Editing a minibinder against Cmr5

The starting design is a helical minibinder of 92 residues that rests its first and fourth helices against the target, the CRISPR type III-B/RAMP module-associated protein Cmr5 from Cyanophyceae. All structures and outcomes here are model predictions, with no experiment behind them.

Target sequence, possibly a single domain: MGGYVIECSLKSLICDREGKTNFKDTRVFKQGLSGSQLHSLSKLLETVPALQRAIELDRTNRYRDAWNTVSDIWRNDSLRYSDKMGDKQESQRFIKAIKVLHRFILDQQGETS

Starting design: SLMELMKKATDYMLNGGSREEILEVFDRMEDRIRREIEKASGKERRAYERMLRNARRLRRFFLRGGNMSRVLMRLVDLIAESYIDMLELQLN

Binder helix 1 lies against the target's Y4, C8, K11, F23 and K24. Helix 4 supplies most of the interface, mixing hydrophobic contacts with salt bridges to the target's K99 and R103. Each variant edits the running best, initially this design, and is compared with it.

Problem: What happens with N to L at position 15, L to Y at position 72 and D to H at position 77? The binder's N15 touches target K24 and its L72 touches S12, while its D77 hydrogen-bonds to H102, pairs with R103 and contacts L106.

Solution: The variant comes out behind in the prediction, with no reliable placement on the target. Losing the negative charge beside R103 may hurt, but no edit can be singled out.

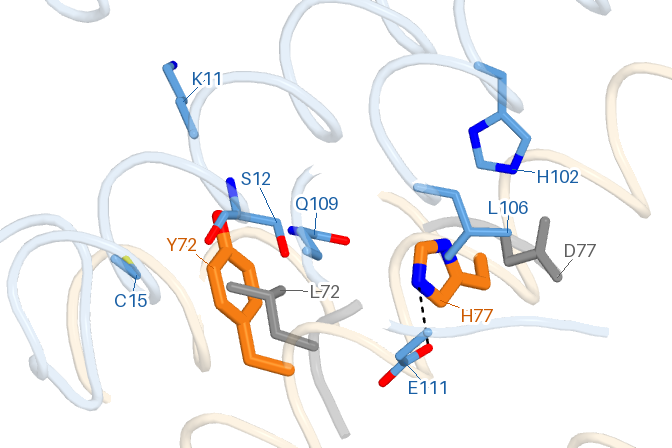
L to Y at position 72 and D to H at position 77 near target S12, H102 and L106, with old side chains gray, new ones orange and target residues blue. Dashes in these pictures mark polar contacts in a single prediction; the description keeps to bonds found in a majority of the models.

Problem: What does I to N at position 79 do? This helix 4 isoleucine only grazes the target's V5.

Solution: It is predicted to diminish binding sharply, and the binder's position becomes uncertain. A polar amide probably suits these hydrophobic surroundings poorly.

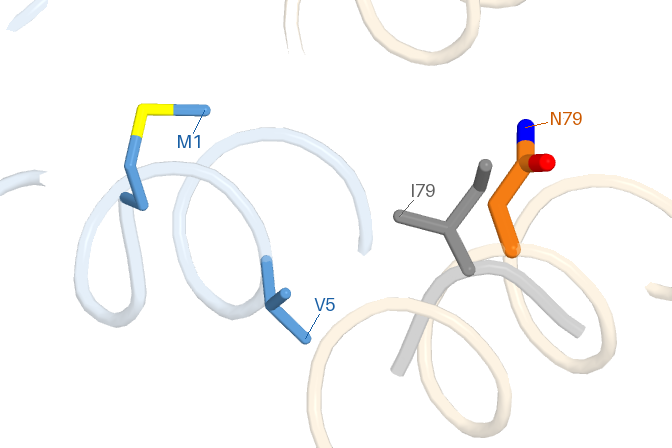
I to N at position 79, with target M1 and V5.

Problem: How do L to F at position 14, M to Q at position 73 and Y to M at position 83 fare? Binder L14 meets target C8, K11 and F23, sharing a backbone hydrogen bond with F23. Binder M73 touches L106 and Q109, and binder Y83 covers M1, G2 and V5, hydrogen-bonding to the G2 backbone.

Solution: Together they are predicted to diminish binding, and no clear pose emerges. Methionine cannot replace the tyrosine's hydrogen bond, though any of the edits could be responsible.

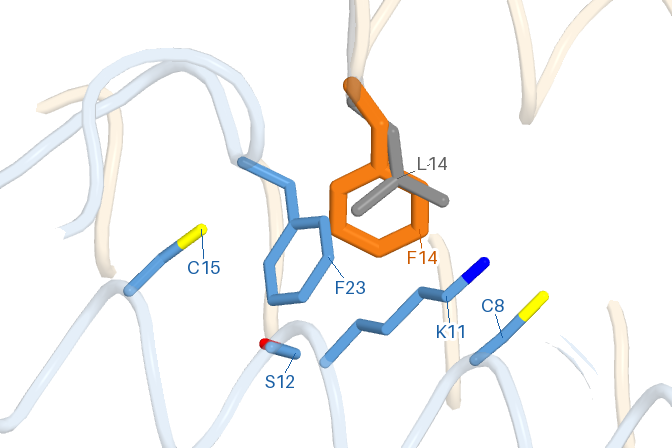
L to F at position 14, with target C8, K11, S12, C15 and F23.

Problem: What about V to I at position 76, E to D at position 81 and L to I at position 91? In order, the old residues touch target C8 and S9, form a salt bridge with R103, and rest against K88, S91 and Q92.

Solution: Predicted binding is essentially unchanged, so the running best stays. Binder I76 also reaches H102, the shorter D81 loses steady contact, and I91 keeps only S91. Elsewhere, binder R70 gains a salt bridge to target E111, so gains may offset losses.

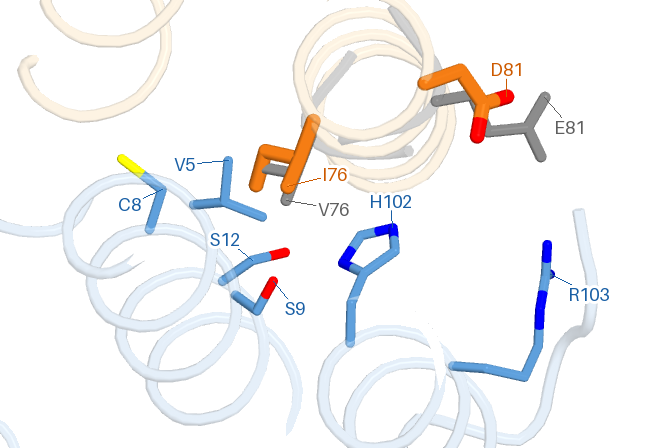
V to I at position 76 and E to D at position 81, near target C8, S9, H102 and R103.

Problem: What follows from E to I at position 81 alone? The glutamate pairs with the target's R103.

Solution: This variant falls far behind in the prediction and has no dependable pose. The previous variant lost the same salt bridge without a net cost, so the likelier trouble is a branched hydrophobic group in a polar spot.

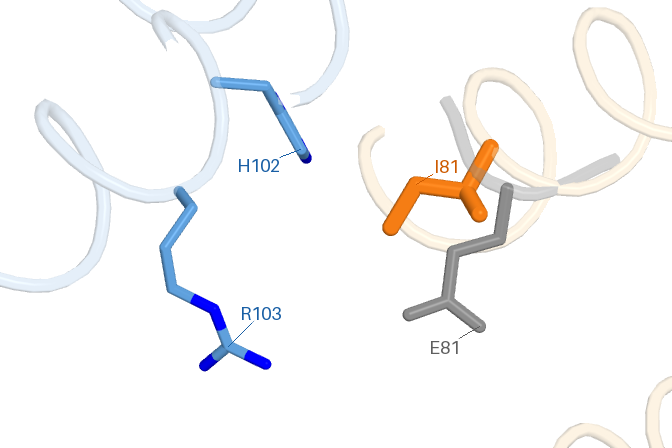
E to I at position 81, with target H102 and R103.

Problem: What is the effect of L to W at position 14? The leucine sits among the target's C8, K11 and F23.

Solution: Predicted binding drops steeply, leaving the arrangement unresolved. The large indole ring probably lacks room and may disturb the backbone hydrogen bond to F23.

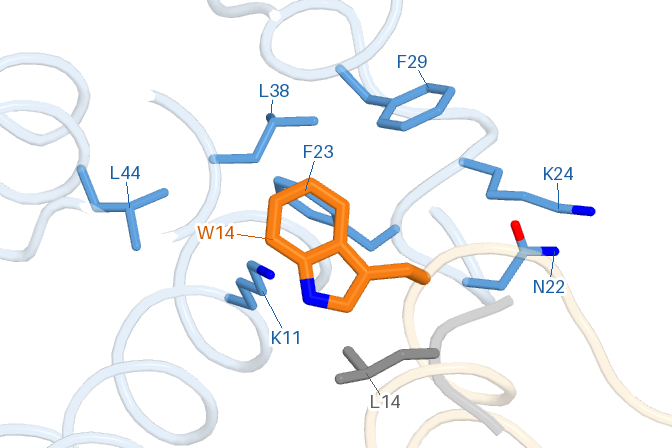
L to W at position 14, overlaid on the earlier design's pose, near target K11, N22, F23 and K24.

Problem: Does F to R at position 61 matter? This helix 3 phenylalanine has no lasting contact with the target.

Solution: The edit is predicted to diminish binding, and the complex is poorly defined. Interface contacts do not explain this; the phenylalanine may support the binder's own fold.

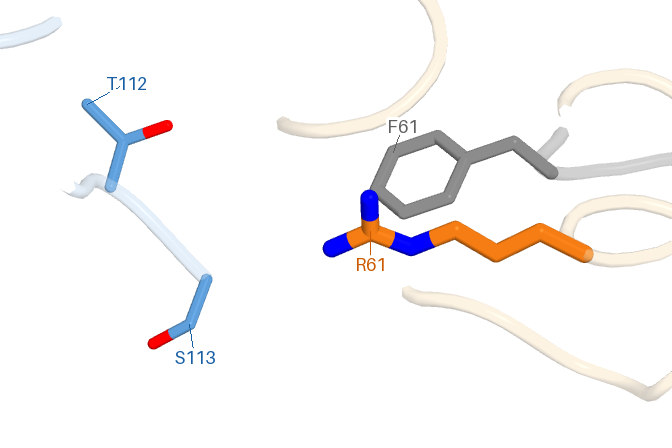
F to R at position 61, with target T112 and S113.

Problem: And R to F at position 74? The arginine lies on helix 4 without consistently touching the target.

Solution: The prediction is about level, and the edit is not kept. Binder F74 makes no steady contact either, which probably explains the tolerance, though a few contacts shift elsewhere.

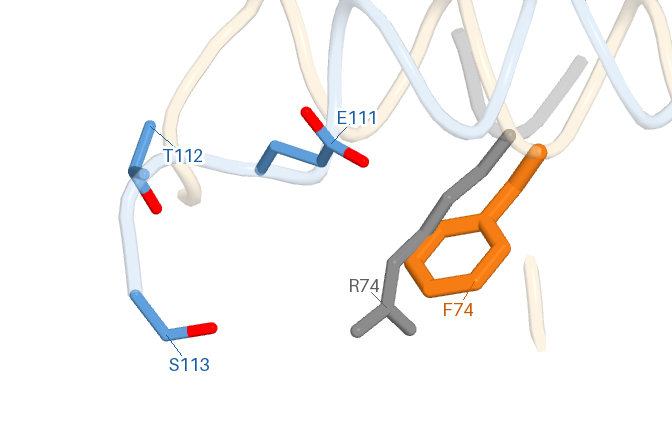
R to F at position 74, with target E111, T112 and S113.

Problem: How does L to S at position 14 turn out? Again the leucine's partners are target C8, K11 and F23.

Solution: Serine comes out behind in the prediction, without a settled pose. It probably leaves the site underfilled. Taken with the tryptophan, this suggests a preference for a medium-sized hydrophobic side chain.

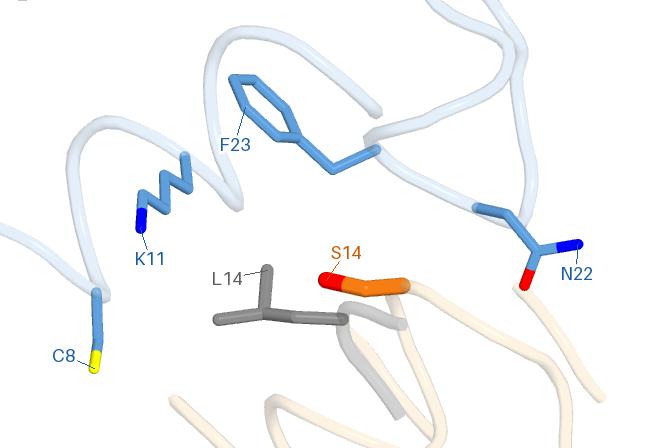
L to S at position 14, with target C8, K11, N22 and F23.

Problem: What comes of T to Y at position 10, R to S at position 70 and V to L at position 76? Binder T10 touches target Y4 and C8, binder R70 brushes G110 and E111, and binder V76 meets C8 and S9.

Solution: The combination is predicted to diminish binding and yields no trustworthy pose. Enlarging two residues that face C8 could crowd it, but their effects are not separated.

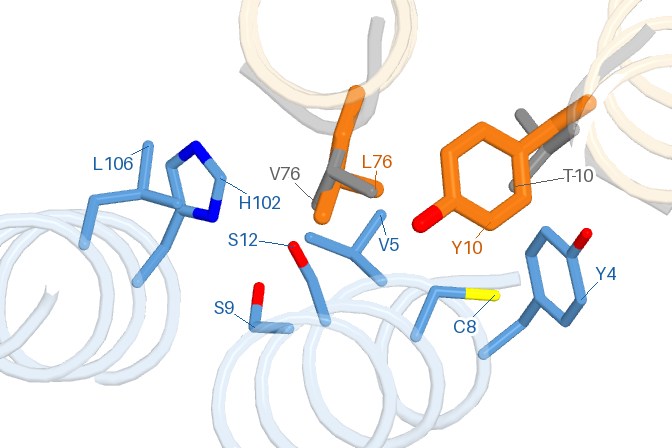
V to L at position 76 and T to Y at position 10, near target Y4, V5, C8 and S9.

Problem: Where does V to W at position 76 lead? The valine lies against the target's C8 and S9.

Solution: It lands far behind in the prediction, with the binder's placement in doubt. Isoleucine was accommodated in an earlier combination, so this site probably has a little spare room, but too little for tryptophan.

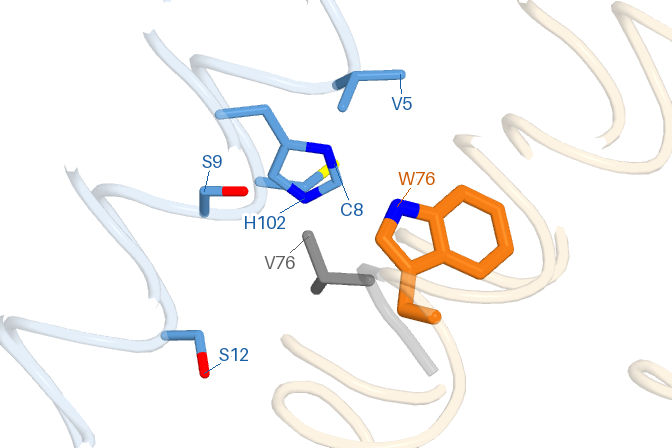
V to W at position 76, with target V5, C8, S9, S12 and H102.

Problem: What does D to E at position 11 change? The aspartate hydrogen-bonds to the target's Y4.

Solution: In this design it is predicted to diminish binding, and no firm pose is found. Glutamate keeps the charge and can accept the same bond, so the cause is unclear.

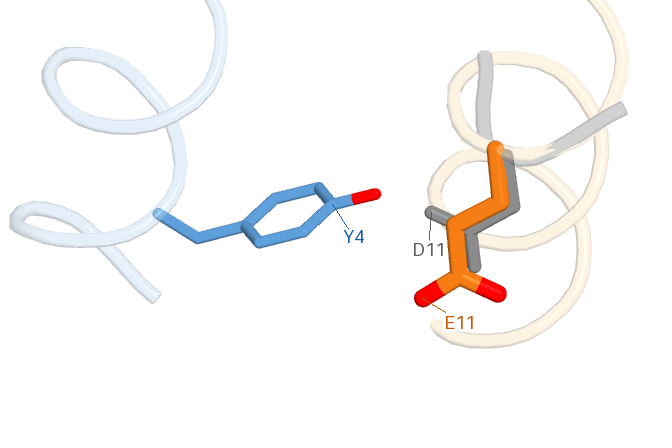
D to E at position 11, with target Y4.

Problem: What about T to F at position 10, D to Q at position 77 and L to D at position 91? Binder T10 contacts target Y4 and C8, binder D77 engages H102, R103 and L106, and binder L91 touches K88, S91 and Q92.

Solution: This set comes out behind in the prediction, its pose undetermined. Added bulk, a lost salt bridge and a charge replacing a hydrophobic contact are all plausible causes.

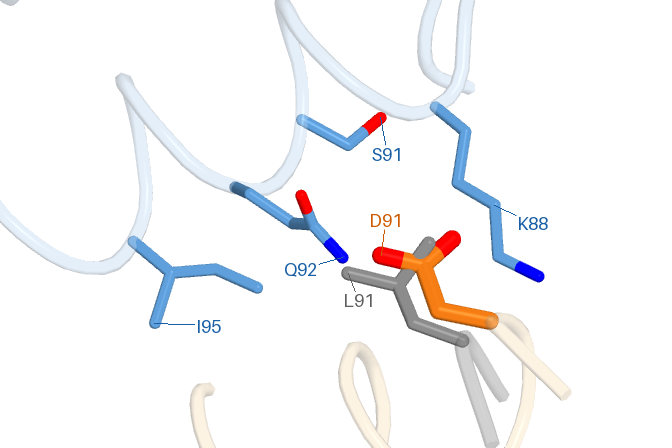
L to D at position 91, with target K88, S91, Q92 and I95.

Problem: How does A to L at position 80 fare? The alanine rests against the target's H102.

Solution: Leucine is predicted to diminish binding, and the docking becomes uncertain. Helix 4 probably passes too close to the target here for a larger side chain.

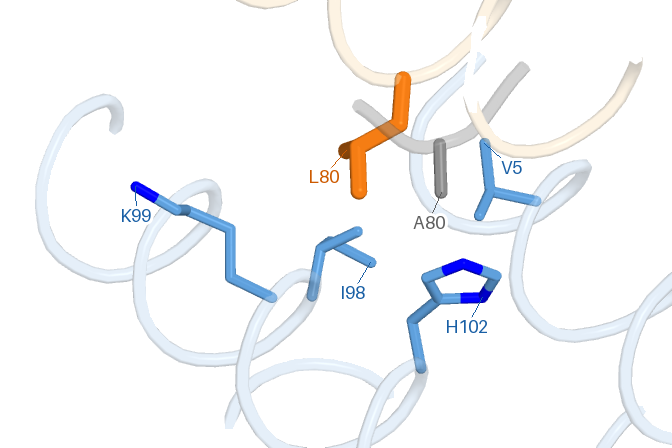
A to L at position 80, with target V5, I98, K99 and H102.

Problem: What happens with L to S at position 72? The leucine covers the target's S12.

Solution: The variant comes out behind in the prediction and lacks a convincing pose. Serine buries less surface and favors helices less, and either could matter.

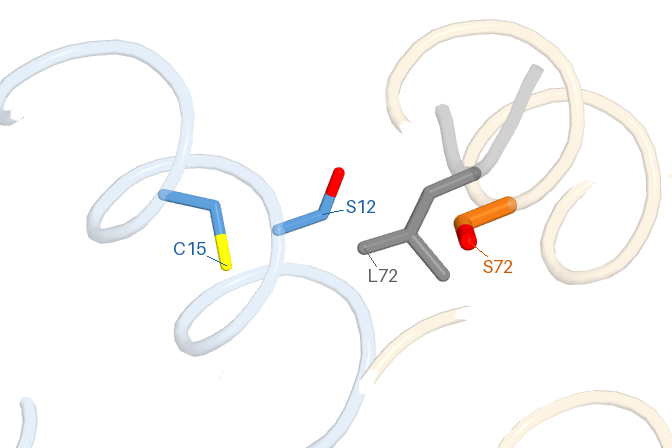
L to S at position 72, with target S12 and C15.

Problem: What does L to A at position 87 do? This leucine, late in helix 4, contacts the target's I95.

Solution: It is predicted to boost binding greatly and becomes the running best. Alanine still touches I95, while binder V76 gains L106, binder Y83 gains I98, and binder E81 hydrogen-bonds to H102. The smaller side chain probably lets the whole helix settle more snugly.

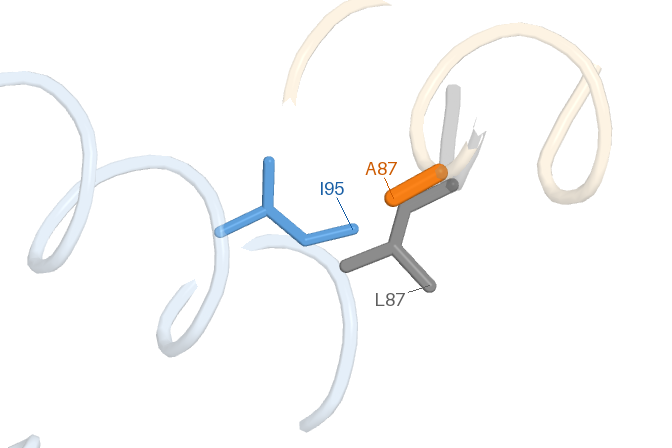
L to A at position 87, with target I95.

Problem: What is the effect of I to M at position 79? In the running best, the isoleucine touches the target's M1.

Solution: Methionine comes out ahead in the prediction and is carried forward. It reaches M1, Y4, V5 and C8, although binder D11 loses some packing against Y4. A long, flexible hydrophobic chain seems to fill this patch, consistent with polar asparagine faring poorly.

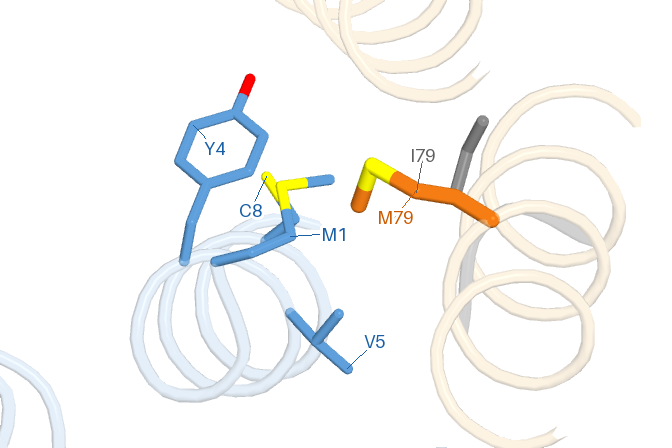
I to M at position 79, with target M1, Y4, V5 and C8.

Problem: How do D to E at position 11, D to E at position 27 and M to R at position 73 fare together? Binder D11 hydrogen-bonds to target Y4, binder D27 on helix 2 has no steady partner, and binder M73 touches L106 and Q109.

Solution: The trio is predicted to boost binding and becomes the running best. Binder E11 keeps the bond to Y4, and E27 stays out of contact. Binder R73 retains the methionine's contacts and adds a salt bridge to D107 and a hydrogen bond to the L106 backbone, despite the nearby positive charge of target R103. Binder D77 loses its hydrogen bond to H102 as E81 packs against that histidine. The arginine is a plausible contributor, especially since E11 alone fell behind in the starting design, but no variant isolates it.

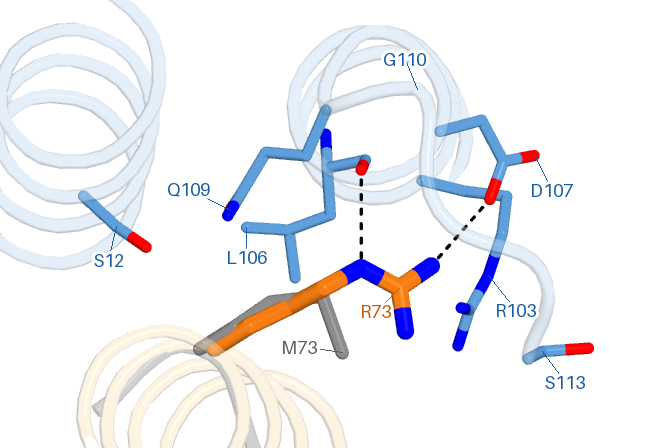
M to R at position 73, near target R103, L106, D107 and Q109.

Problem: What comes of E to Q at position 21, K to R at position 39 and S to T at position 69? The first two, on helix 2, make no regular target contact, and binder S69 skims target D16 and Q109.

Solution: Predicted binding holds roughly steady, and the edits are not kept. Binder T69 touches D16 and hydrogen-bonds to the K20 backbone, while the other two remain out of contact. These additions at the interface's edge apparently count for little.

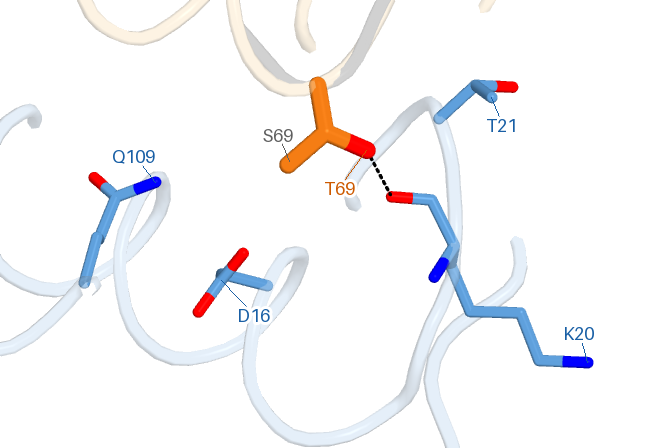
S to T at position 69, with target D16, K20, T21 and Q109.

The overall best carries E11, E27, R73, M79 and A87. It comes out far ahead of the start in the prediction, with a confidently modelled interface.

Final design: SLMELMKKATEYMLNGGSREEILEVFERMEDRIRREIEKASGKERRAYERMLRNARRLRRFFLRGGNMSRVLRRLVDLMAESYIDMAELQLN

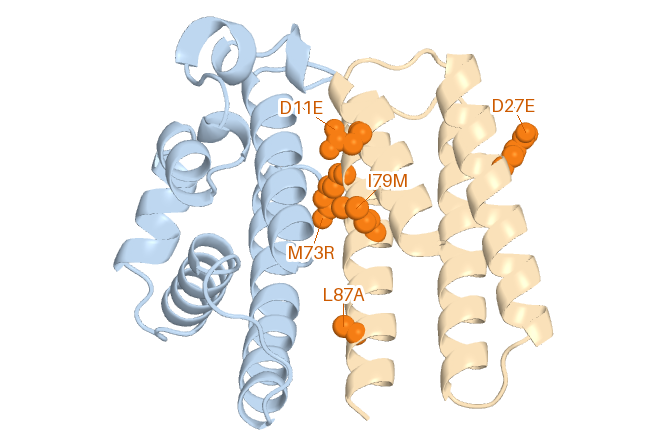
The whole final complex, with the target pale blue, the binder pale orange and side chains that differ from the start as orange spheres.

Against this target, the predictions favor a close-fitting helix 4, with small side chains at binder positions 80 and 87, facing target H102 and I95. They favor a flexible hydrophobic residue at 79 for the patch of M1, Y4, V5 and C8, a compact one at 76, and leucine at 14 and 72. Binder Y83, I84 and L91 complete the modelled packing. Around it, the favored design places acids at 77, 81 and 88 toward target R103 and K99, and arginine at 73 toward D107, though the evidence for individual charges is less direct.

The predictions argue against tryptophan at 14 or 76, leucine at 80 or 87, small polar residues at 14, 72 or 79, and isoleucine at 81. They also favor keeping the binder's F61, even though it makes no steady contact with the target.